# Swaps in an antibody Fv against an ABM domain-containing protein

The target was an ABM domain-containing protein from Cyanobacteriota.

Target sequence: MVLISVTRLHLRAPRYLPAFLWHNIMSVWQILNTPGFLSGKLFRDEHGAFWTLTAWKDELAMRNYRNSGSHRQAMRYLPHWCDEVAVVHWQQLDSNLPDTNKAHYCMVAEGHFTKVLHPSVAHQRREIPSPTSPKAIALHPLKKS

Starting Fv, with heavy and light chains each numbered sequentially: VH: QVQLQESGPGLVKPSETLSLTCTVSGFSVSDYSLHWVRQAPGKGLEWLGVIYPSGATLYNTPFTSRLTISVDTSKNQFSLKLSSVTAADTAVYYCARLRLFEDSHWGQGTLVTVSS VL: EIVLTQSPDFQSVTPKEKVTITCRASQSVGDLLHWYQQKPDQSPKLLIKHVSERLSGIPSRFSGSGSGTDFTLTINSLEAEDAATYYCQQIQGPLWTFGQGTKLEIK

The predicted pose of the binder on its target:
């Protein structure tokens, strides 16, 4: 069973953007080299939130990535930088990533809202606006993954 | 162990409000989308609506003016109120935890009869 | 509103025969279609999620196929315990719908 993971992050102020982008670049480099990573998409919606959609050979592969390296360091800062953090993941037979409508629907229906230090009103109410047709960056594992 | 149980009056008079409570165990009502589904005698399943972890609700089109789904987190319960009932509302009512990608969990159902 | 139409409404079948039930959606639901079994006086039971994925404990004689608007539940070598009503359900839209049901009886 392939694990699909969807993450949405919203920064609480623009001053955190440079540090966030730096850690995001490092986390992307890590994911491209992580065993069990199958594919991903990154996009920023019109509300300023950052969406990450990833497919993994199994849940263990995703957990190993999340809890190590640059991504682990980034996770320590998320409660400080973000006023909205939500995640959802599930297992399926194929490695197809969800489109933006399905990602949003799954997040609304089954998303987990992570504790942050300065939650927005939307985060406190567990509300996520629908993203419109954003341009996405595709991620693929480096050869001989 | 995930369990759901419906409770409430089995007989309701026409024009009154049908009120049911679902008591759950093995999970928190605040963490899952929770659904009501009904089945008239000898008929098929009819989805009534959902309450999301956010507290937002979505009701099937015929019920938007009559249906209220709510949550009581202190009692780990969620409820259904259907106003202005008629004989057409006679059915077995199920509460359920329905997932997009995983198994479903249903209560045993409770028959509510609308009759004078 | 996404309407699901099942065929047949009712079928009387001989044990060990192959049974095919169809579900047609009024618009595409992709692969977001479930199949439920409901035996008399019981709650519905999810058999197959996402068109073809059997739940744990579901016999291999049950299989599902299809995509988009046309879906099929197949029971290879029907057994007496399979006498039940079967429903398809779409979960593509935020408003969920069930098919009208297909009742199977054993001859």
């Amino acid at each position: 069973m392939v694990l699909i993971s969807v993450t949405r992050l919203h920064l609480r102020a623009p001053r955190y953007l440079p540090a966030f982008l730096w850690h995001n670049i490092m986390s992307v480099w890590q994911i491209l080299n992580t065993p069990g990573f199958l594919s991903g998409k990154l996009f920023r919606d019109e509300h300023g939130a950052f969406w990450t959609l990833t497919a993994w050979k199994d849940e263990l592969a995703m957990r190993n990535y999340r809890n190590s390296g640059s991504h682990r360091q980034a996770m320590r800062y998320l409660p400080h930088w973000c006023d909205e953090v939500a995640v959802v993941h599930w297992q399926q037979l194929d490695s197809n990533l969800p489109d933006t409508n399905k990602a949003h629907y799954c997040m609304v229906a089954e998303g987990h809202f992570t504790k942050v230090l300065h939650p927005s009103v939307a985060h406190q109410r567990r509300e996520i606006p629908s993203p419109t047709s954003p341009k996405a960056i595709a991620l693929h594992p480096l050869k001989k993954s | 162990q995930v369990q759901l149980q419906e409770s409430g009056p089995g007989l309701v008079k026409p024009s009154e409000t049908l009120s049911l409570t679902c008591t759950v165990s093995g999970f928190s009502v605040s963490d899952y989308s929770l659904h009501w589904v009904r089945q008239a005698p000898g008929k098929g399943l009819e989805w009534l609506g959902v309450i999301y972890p956010s507290g937002a609700t979505l009701y099937n089109t015929p019920f938007t003016s009559r249906l209220t789904i709510s949550v009581d987190t202190s009692k780990n319960q969620f409820s259904l109120k259907l106003s202005s009932v008629t004989a057409a509302d006679t059915a077995v009512y199920y509460c359920a935890r329905l997932r997009l990608f995983e198994d479903s969990h249903w209560g045993q159902g409770t028959l509510v009869t609308v009759s004078s | 509103e996404i309407v699901l139409t099942q065929s047949p409404d009712f079928q009387s079948v001989t044990p060990k025969e192959k049974v095919t039930i169809t579900c047609r959606a009024s618009q595409s639901v992709g692969d977001l279609l479930h199949w439920y079994q409901q035996k008399p006086d019981q709650s519905p039971k999810l058999l197959i999620k996402h068109v073809s994925e059997r739940l744990s404990g579901i016999p291999s004689r049950f299989s599902g196929s299809g995509s988009g608007t046309d879906f099929t539940l197949t029971i290879n070598s029907l057994e007496a315990e399979d006498a039940a009503t079967y429903y398809c359900q779409q979960i593509q839209g935020p408003l969920w719908t069930f098919g009208q049901g297909t009742k199977l009886e054993i001859k």

Every structure and effect on binding described here is a computed best guess, and none was measured.

Round 1. The first swaps were light L55→M + light G93→N. L55, in CDR-L2, had no lasting contact with the target, and G93, in CDR-L3, only grazed target Y105. By prediction, the variant should bind far more tightly than the start, and it became the best design so far. Neither new residue touched the target more than its predecessor, but heavy D31 gained a salt bridge to target R126 and light P94 settled against target Y105. The benefit may have been indirect, through loop shape, and could not be assigned to either swap.

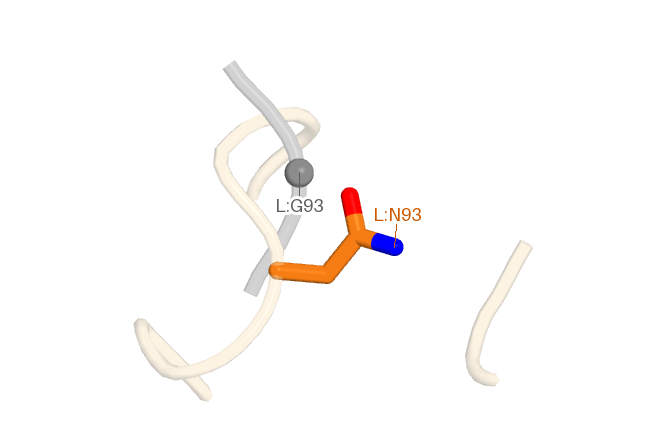
Light G93→N, with the old residue gray and the new one orange; target residues, blue in the close-ups, are too distant to appear here. The close-ups each come from a single predicted structure, whose polar contacts are dashed; only those that persist from model to model count as bonds in the text.

Round 2. In light E53→V + light Q92→E, the old residues had only brushed target M1 and Y105, respectively. Against the best design so far, the pair was predicted to leave binding about unchanged, and it was not kept. V53 rested on target L93, while E92 remained at the fringe of target Y105. The added hydrophobic contact brought no evident net gain.

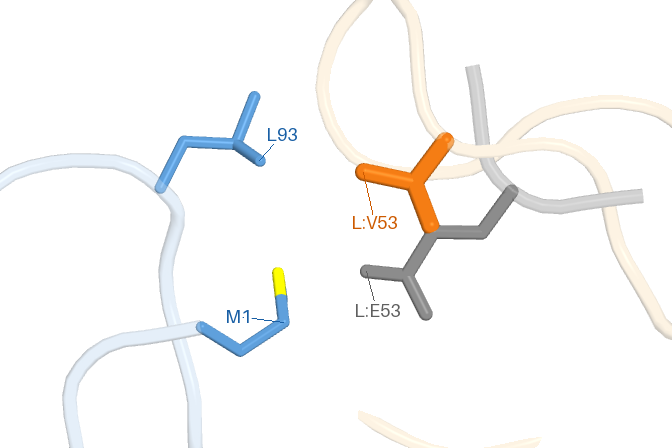
Light E53→V, with target M1 and L93.

Round 3. Next came heavy F101→M + light N93→L. F101, in CDR-H3, had lain against target W90 and C106, and N93 had skimmed target Y105. In the model, the pair strongly disfavored binding and was dropped. M101 reached the same partners and L93 had none, but the Fv shifted. It gained contacts with target H89, W90 and Q91 while losing heavy-chain contacts with target V108, A109 and R126. A flexible methionine may have located the loop less well than a flat ring, though the light-chain swap could also have mattered.

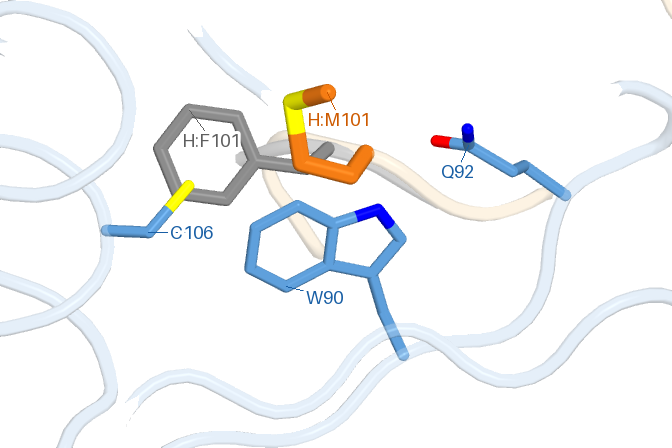
Heavy F101→M, with the old binder laid onto the new pose beside target W90, Q92 and C106.

Round 4. Heavy S54→Q + heavy R99→K replaced a CDR-H2 serine lying against target R126 and a CDR-H3 arginine salt-bridged to target E110. In silico, affinity declined sharply, and the best design so far stood. The variant could not be placed reliably, so its contacts were unknown. Glutamine may have crowded the serine's site, and lysine, though still positive, lacks arginine's broad hydrogen-bonding group.

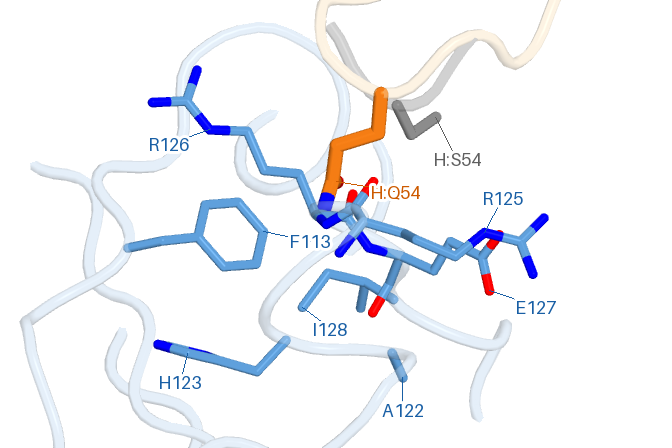
Heavy S54→Q, laid onto the earlier pose among target residues including R125, R126 and E127.

Round 5. The swaps were heavy L100→K + light D31→S. L100 had nestled among target Y105, C106 and E110, its backbone hydrogen-bonded to E110, whereas light D31 had scarcely reached target L93. This variant was expected to bind far less tightly than the best design so far and was set aside. No trustworthy pose emerged. The cost of burying a charge against a partly nonpolar helix face was a plausible cause, although neither swap was tested alone.

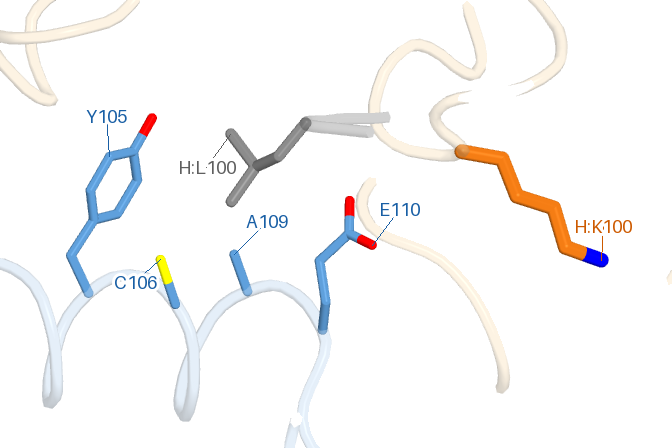
Heavy L100→K, superimposed on the earlier pose with target Y105, C106, A109 and E110.

Round 6. Heavy S33→A + light W96→I changed two hydrogen-bonding residues. S33, in CDR-H1, had bonded to the backbone of target A109, and W96, in CDR-L3, to target Y105. The pair was predicted to make a much poorer binder and was discarded. The modelled complex was too uncertain to read. Neither new side chain can form a hydrogen bond, so the Fv may have lost two anchors on the target helix.

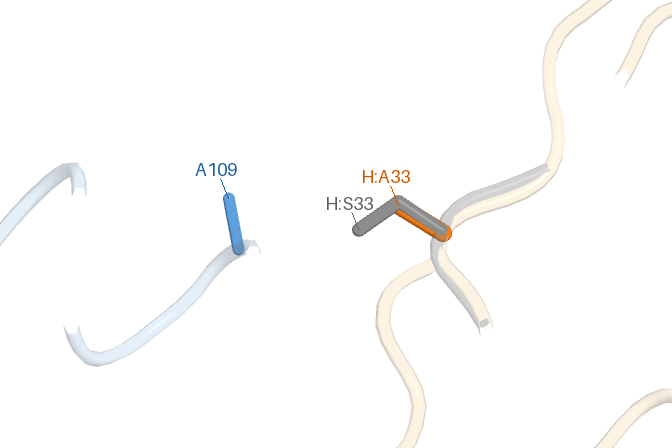
Heavy S33→A, placed on the earlier pose next to target A109.

Round 7. Light L32→W + light H50→N altered CDR-L1 and CDR-L2 residues that had made only glancing contact with target K102 and Q91, respectively. In the model, these swaps favored binding, and both were carried forward. W32 spread across target W90, K102 and C106, and light Q92 gained a hydrogen bond to target K102. N50 stayed marginal. The large indole filling space that leucine had left open was the likelier explanation, but this round did not isolate it.

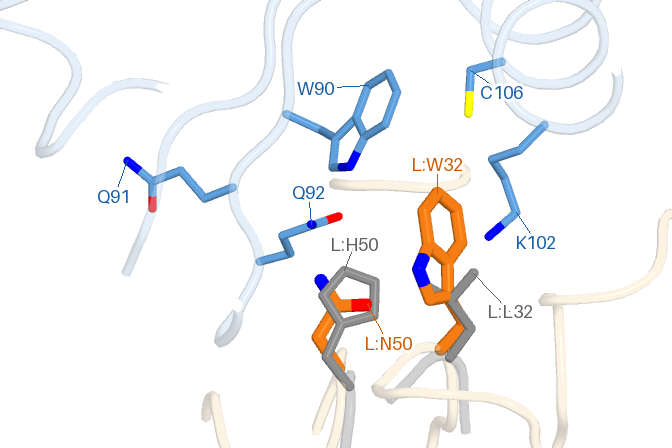
Light L32→W + light H50→N, with target W90, Q91, Q92, K102 and C106.

Round 8. Heavy S33→E + light W32→S exchanged the serine bonded to the backbone of target A109 and the tryptophan covering target W90, K102 and C106. Computed affinity fell far below that of the best design so far, and neither swap was retained. There was no dependable pose to inspect. Glutamate is bulkier than serine and normally cannot donate a hydrogen bond, while serine offers little of tryptophan's surface, so either change could have been responsible.

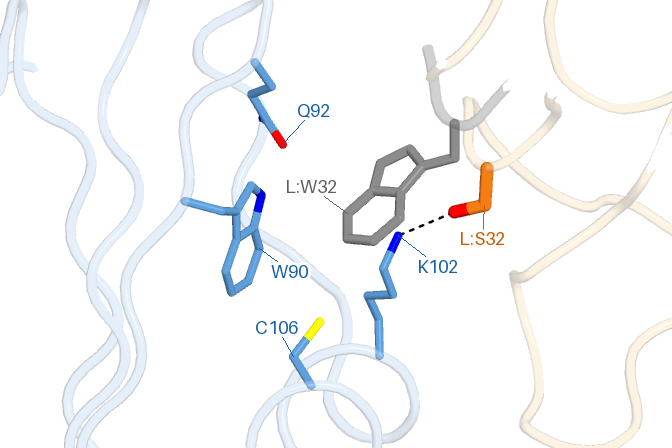
Light W32→S, with target W90, Q92, K102 and C106.

Round 9. In heavy D31→N + heavy Y52→W, the aspartate had formed a salt bridge with target R126, and the tyrosine had leaned on target V108 and A109. By prediction, the variant should bind less tightly than the best design so far, so it was passed over. N31 had no stable partner, while W52 kept both of the tyrosine's. Light W32 lost target C106, and target K102 bonded to the backbone of light I91 instead of to light Q92. The larger ring may have nudged the interface, and the missing salt bridge was not necessarily to blame.

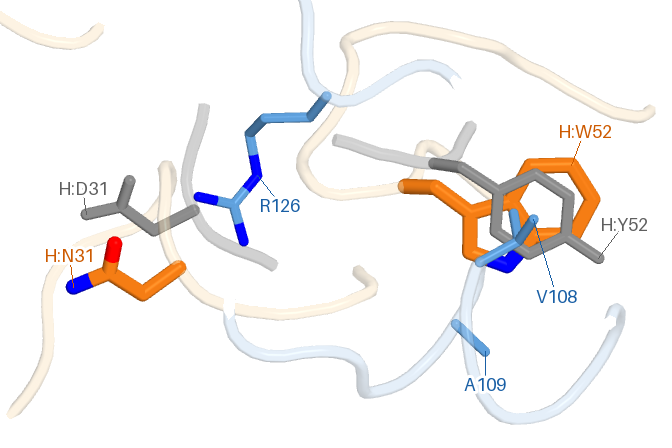
Heavy D31→N + heavy Y52→W, with target V108, A109 and R126.

Round 10. The next pair was heavy L100→F + light W96→P. L100 had contacted target Y105, C106, A109 and E110, and W96 had hydrogen-bonded to target Y105. The predicted result was a far poorer binder, which was not kept. F100 preserved the leucine's contacts, but P96 made no lasting ones. Light I91 traded its backbone bond to target Y105 for one to K102, light Q92 lost target K102, and heavy S54 left target E127. Proline may have disturbed CDR-L3 besides removing a hydrogen bond, though phenylalanine's bulk could have contributed.

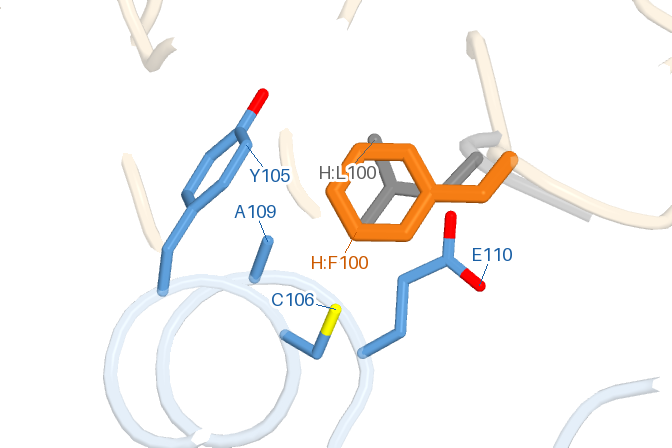
Heavy L100→F, with target Y105, C106, A109 and E110.

Round 11. This round combined light N50→H + light S52→I + light E53→V + light Q92→E. N50 had grazed target Q91, S52 and E53 had lacked steady partners, and Q92 had hydrogen-bonded to target K102. In the model, the set favored binding and became the best design so far. E92 formed a salt bridge with target K102, I52 lay against target L93, V53 brushed target M1, and the restored H50 made no stable contact. Since the swaps at 53 and 92 had been neutral together in round 2, the gain may have come from I52, or from E92 reaching the lysine once light W32 was present.

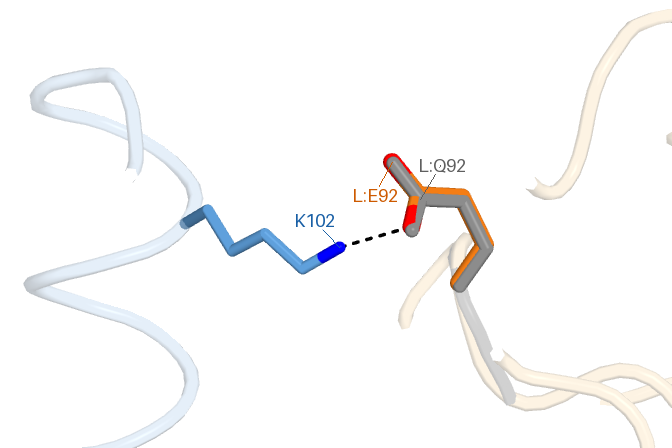
Light Q92→E, with target K102.

Round 12. Heavy D31→I + light E92→D changed the residues salt-bridged to target R126 and K102, respectively. In silico, affinity was on par with the best design so far, which stayed in place. The shorter D92 still paired with target K102, whereas I31 hardly reached target R126. This suggested that the bridge to R126 was dispensable, unless the two swaps offset each other.

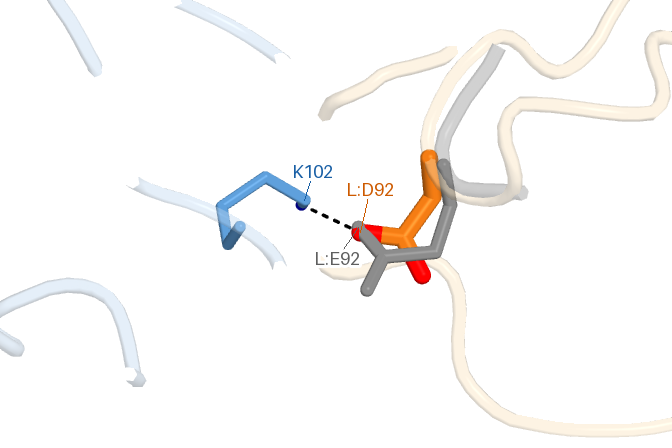
Light E92→D, with target K102.

Round 13. In heavy Y52→F + heavy R99→K, the tyrosine had covered target V108 and A109, and the arginine had lain along target E110 in a salt bridge. The variant was expected to bind less tightly than the best design so far and was not adopted. F52 kept its partners and added target Y105, while K99 touched target E110 without the bridge. Heavy L100 lost target A109, and light I91 lost its bond to target Y105. Together with round 4, this hinted that lysine was a poor substitute for arginine here, though it was never tried alone.

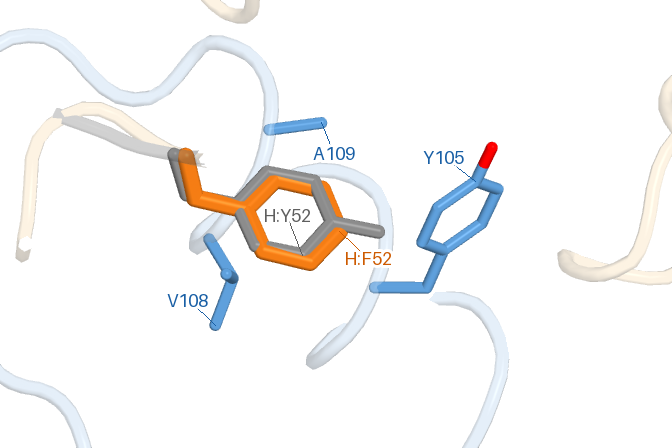
Heavy Y52→F, with target Y105, V108 and A109.

Round 14. The swaps were heavy F101→Y + light D31→L + light W32→D + light I91→V. F101 and W32 had shared target W90 and C106, also touching E110 and K102, respectively. Light D31 had rested on target L93 and bonded to its backbone, and the backbone of I91 had bonded to target Y105. In the model, the set strongly disfavored binding and was dropped. Target K102 gained a hydrogen bond with Y101 and a salt bridge with D32 but lost its bridge to light E92. L31 still lay on target L93, but neither it nor V91 kept the old hydrogen bond. The new polar contacts probably could not repay these losses and the reduced aromatic cover over target W90 and C106.

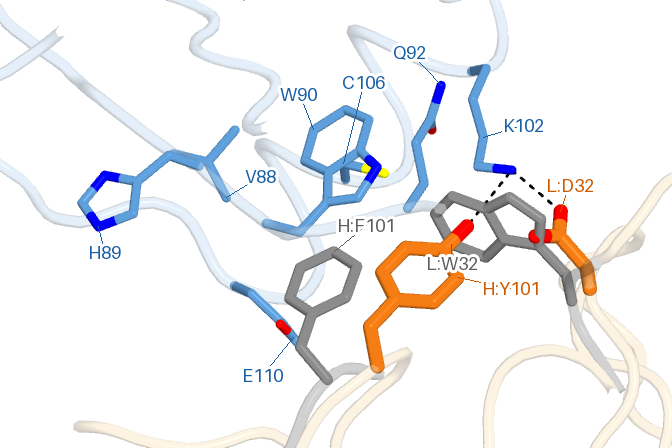
Heavy F101→Y + light W32→D, with target residues including W90, K102, C106 and E110.

The best design overall came from round 11 and was predicted to bind far better than the start, with a confidently modelled interface. It kept the starting heavy chain and carried light L32→W + S52→I + E53→V + L55→M + Q92→E + G93→N.

Final sequence: VH: QVQLQESGPGLVKPSETLSLTCTVSGFSVSDYSLHWVRQAPGKGLEWLGVIYPSGATLYNTPFTSRLTISVDTSKNQFSLKLSSVTAADTAVYYCARLRLFEDSHWGQGTLVTVSS VL: EIVLTQSPDFQSVTPKEKVTITCRASQSVGDWLHWYQQKPDQSPKLLIKHVIVRMSGIPSRFSGSGSGTDFTLTINSLEAEDAATYYCQQIENPLWTFGQGTKLEIK

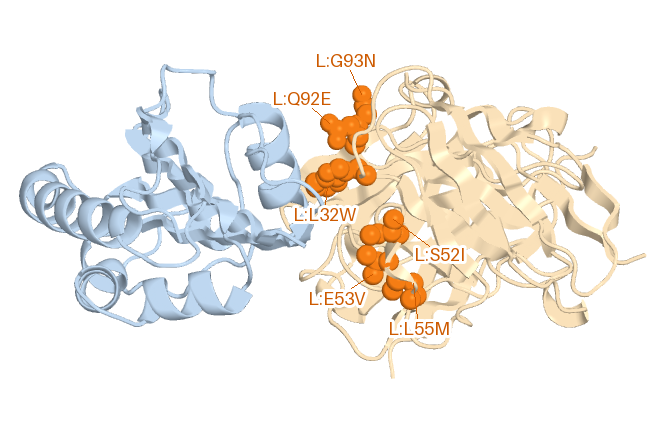
The whole final complex, with the target pale blue, the binder pale orange and the side chains that differ from the start as orange spheres.

The predictions favored a binder that gripped the target helix from K102 to E110 and the neighboring W90. On the heavy chain, that meant leucine at 100 and phenylalanine at 101 for nonpolar packing, arginine at 99 for target E110, a small hydrogen-bonding serine at 33, and tyrosine at 52 over target V108 and A109. On the light chain, it meant tryptophan at 32 for broad packing, tryptophan at 96 to bond with target Y105, an acid of either length at 92 for target K102, and possibly a hydrophobic residue at 52 for target L93. Light M55 and N93 were favored as a pair despite little direct contact, while heavy 31 appeared tolerant.

Because swaps always came in groups, these preferences were inferences. The predictions argued against putting charges into the nonpolar core, removing its aromatic rings, or giving up the hydrogen bonds to target Y105 and A109 and the salt bridge to target E110.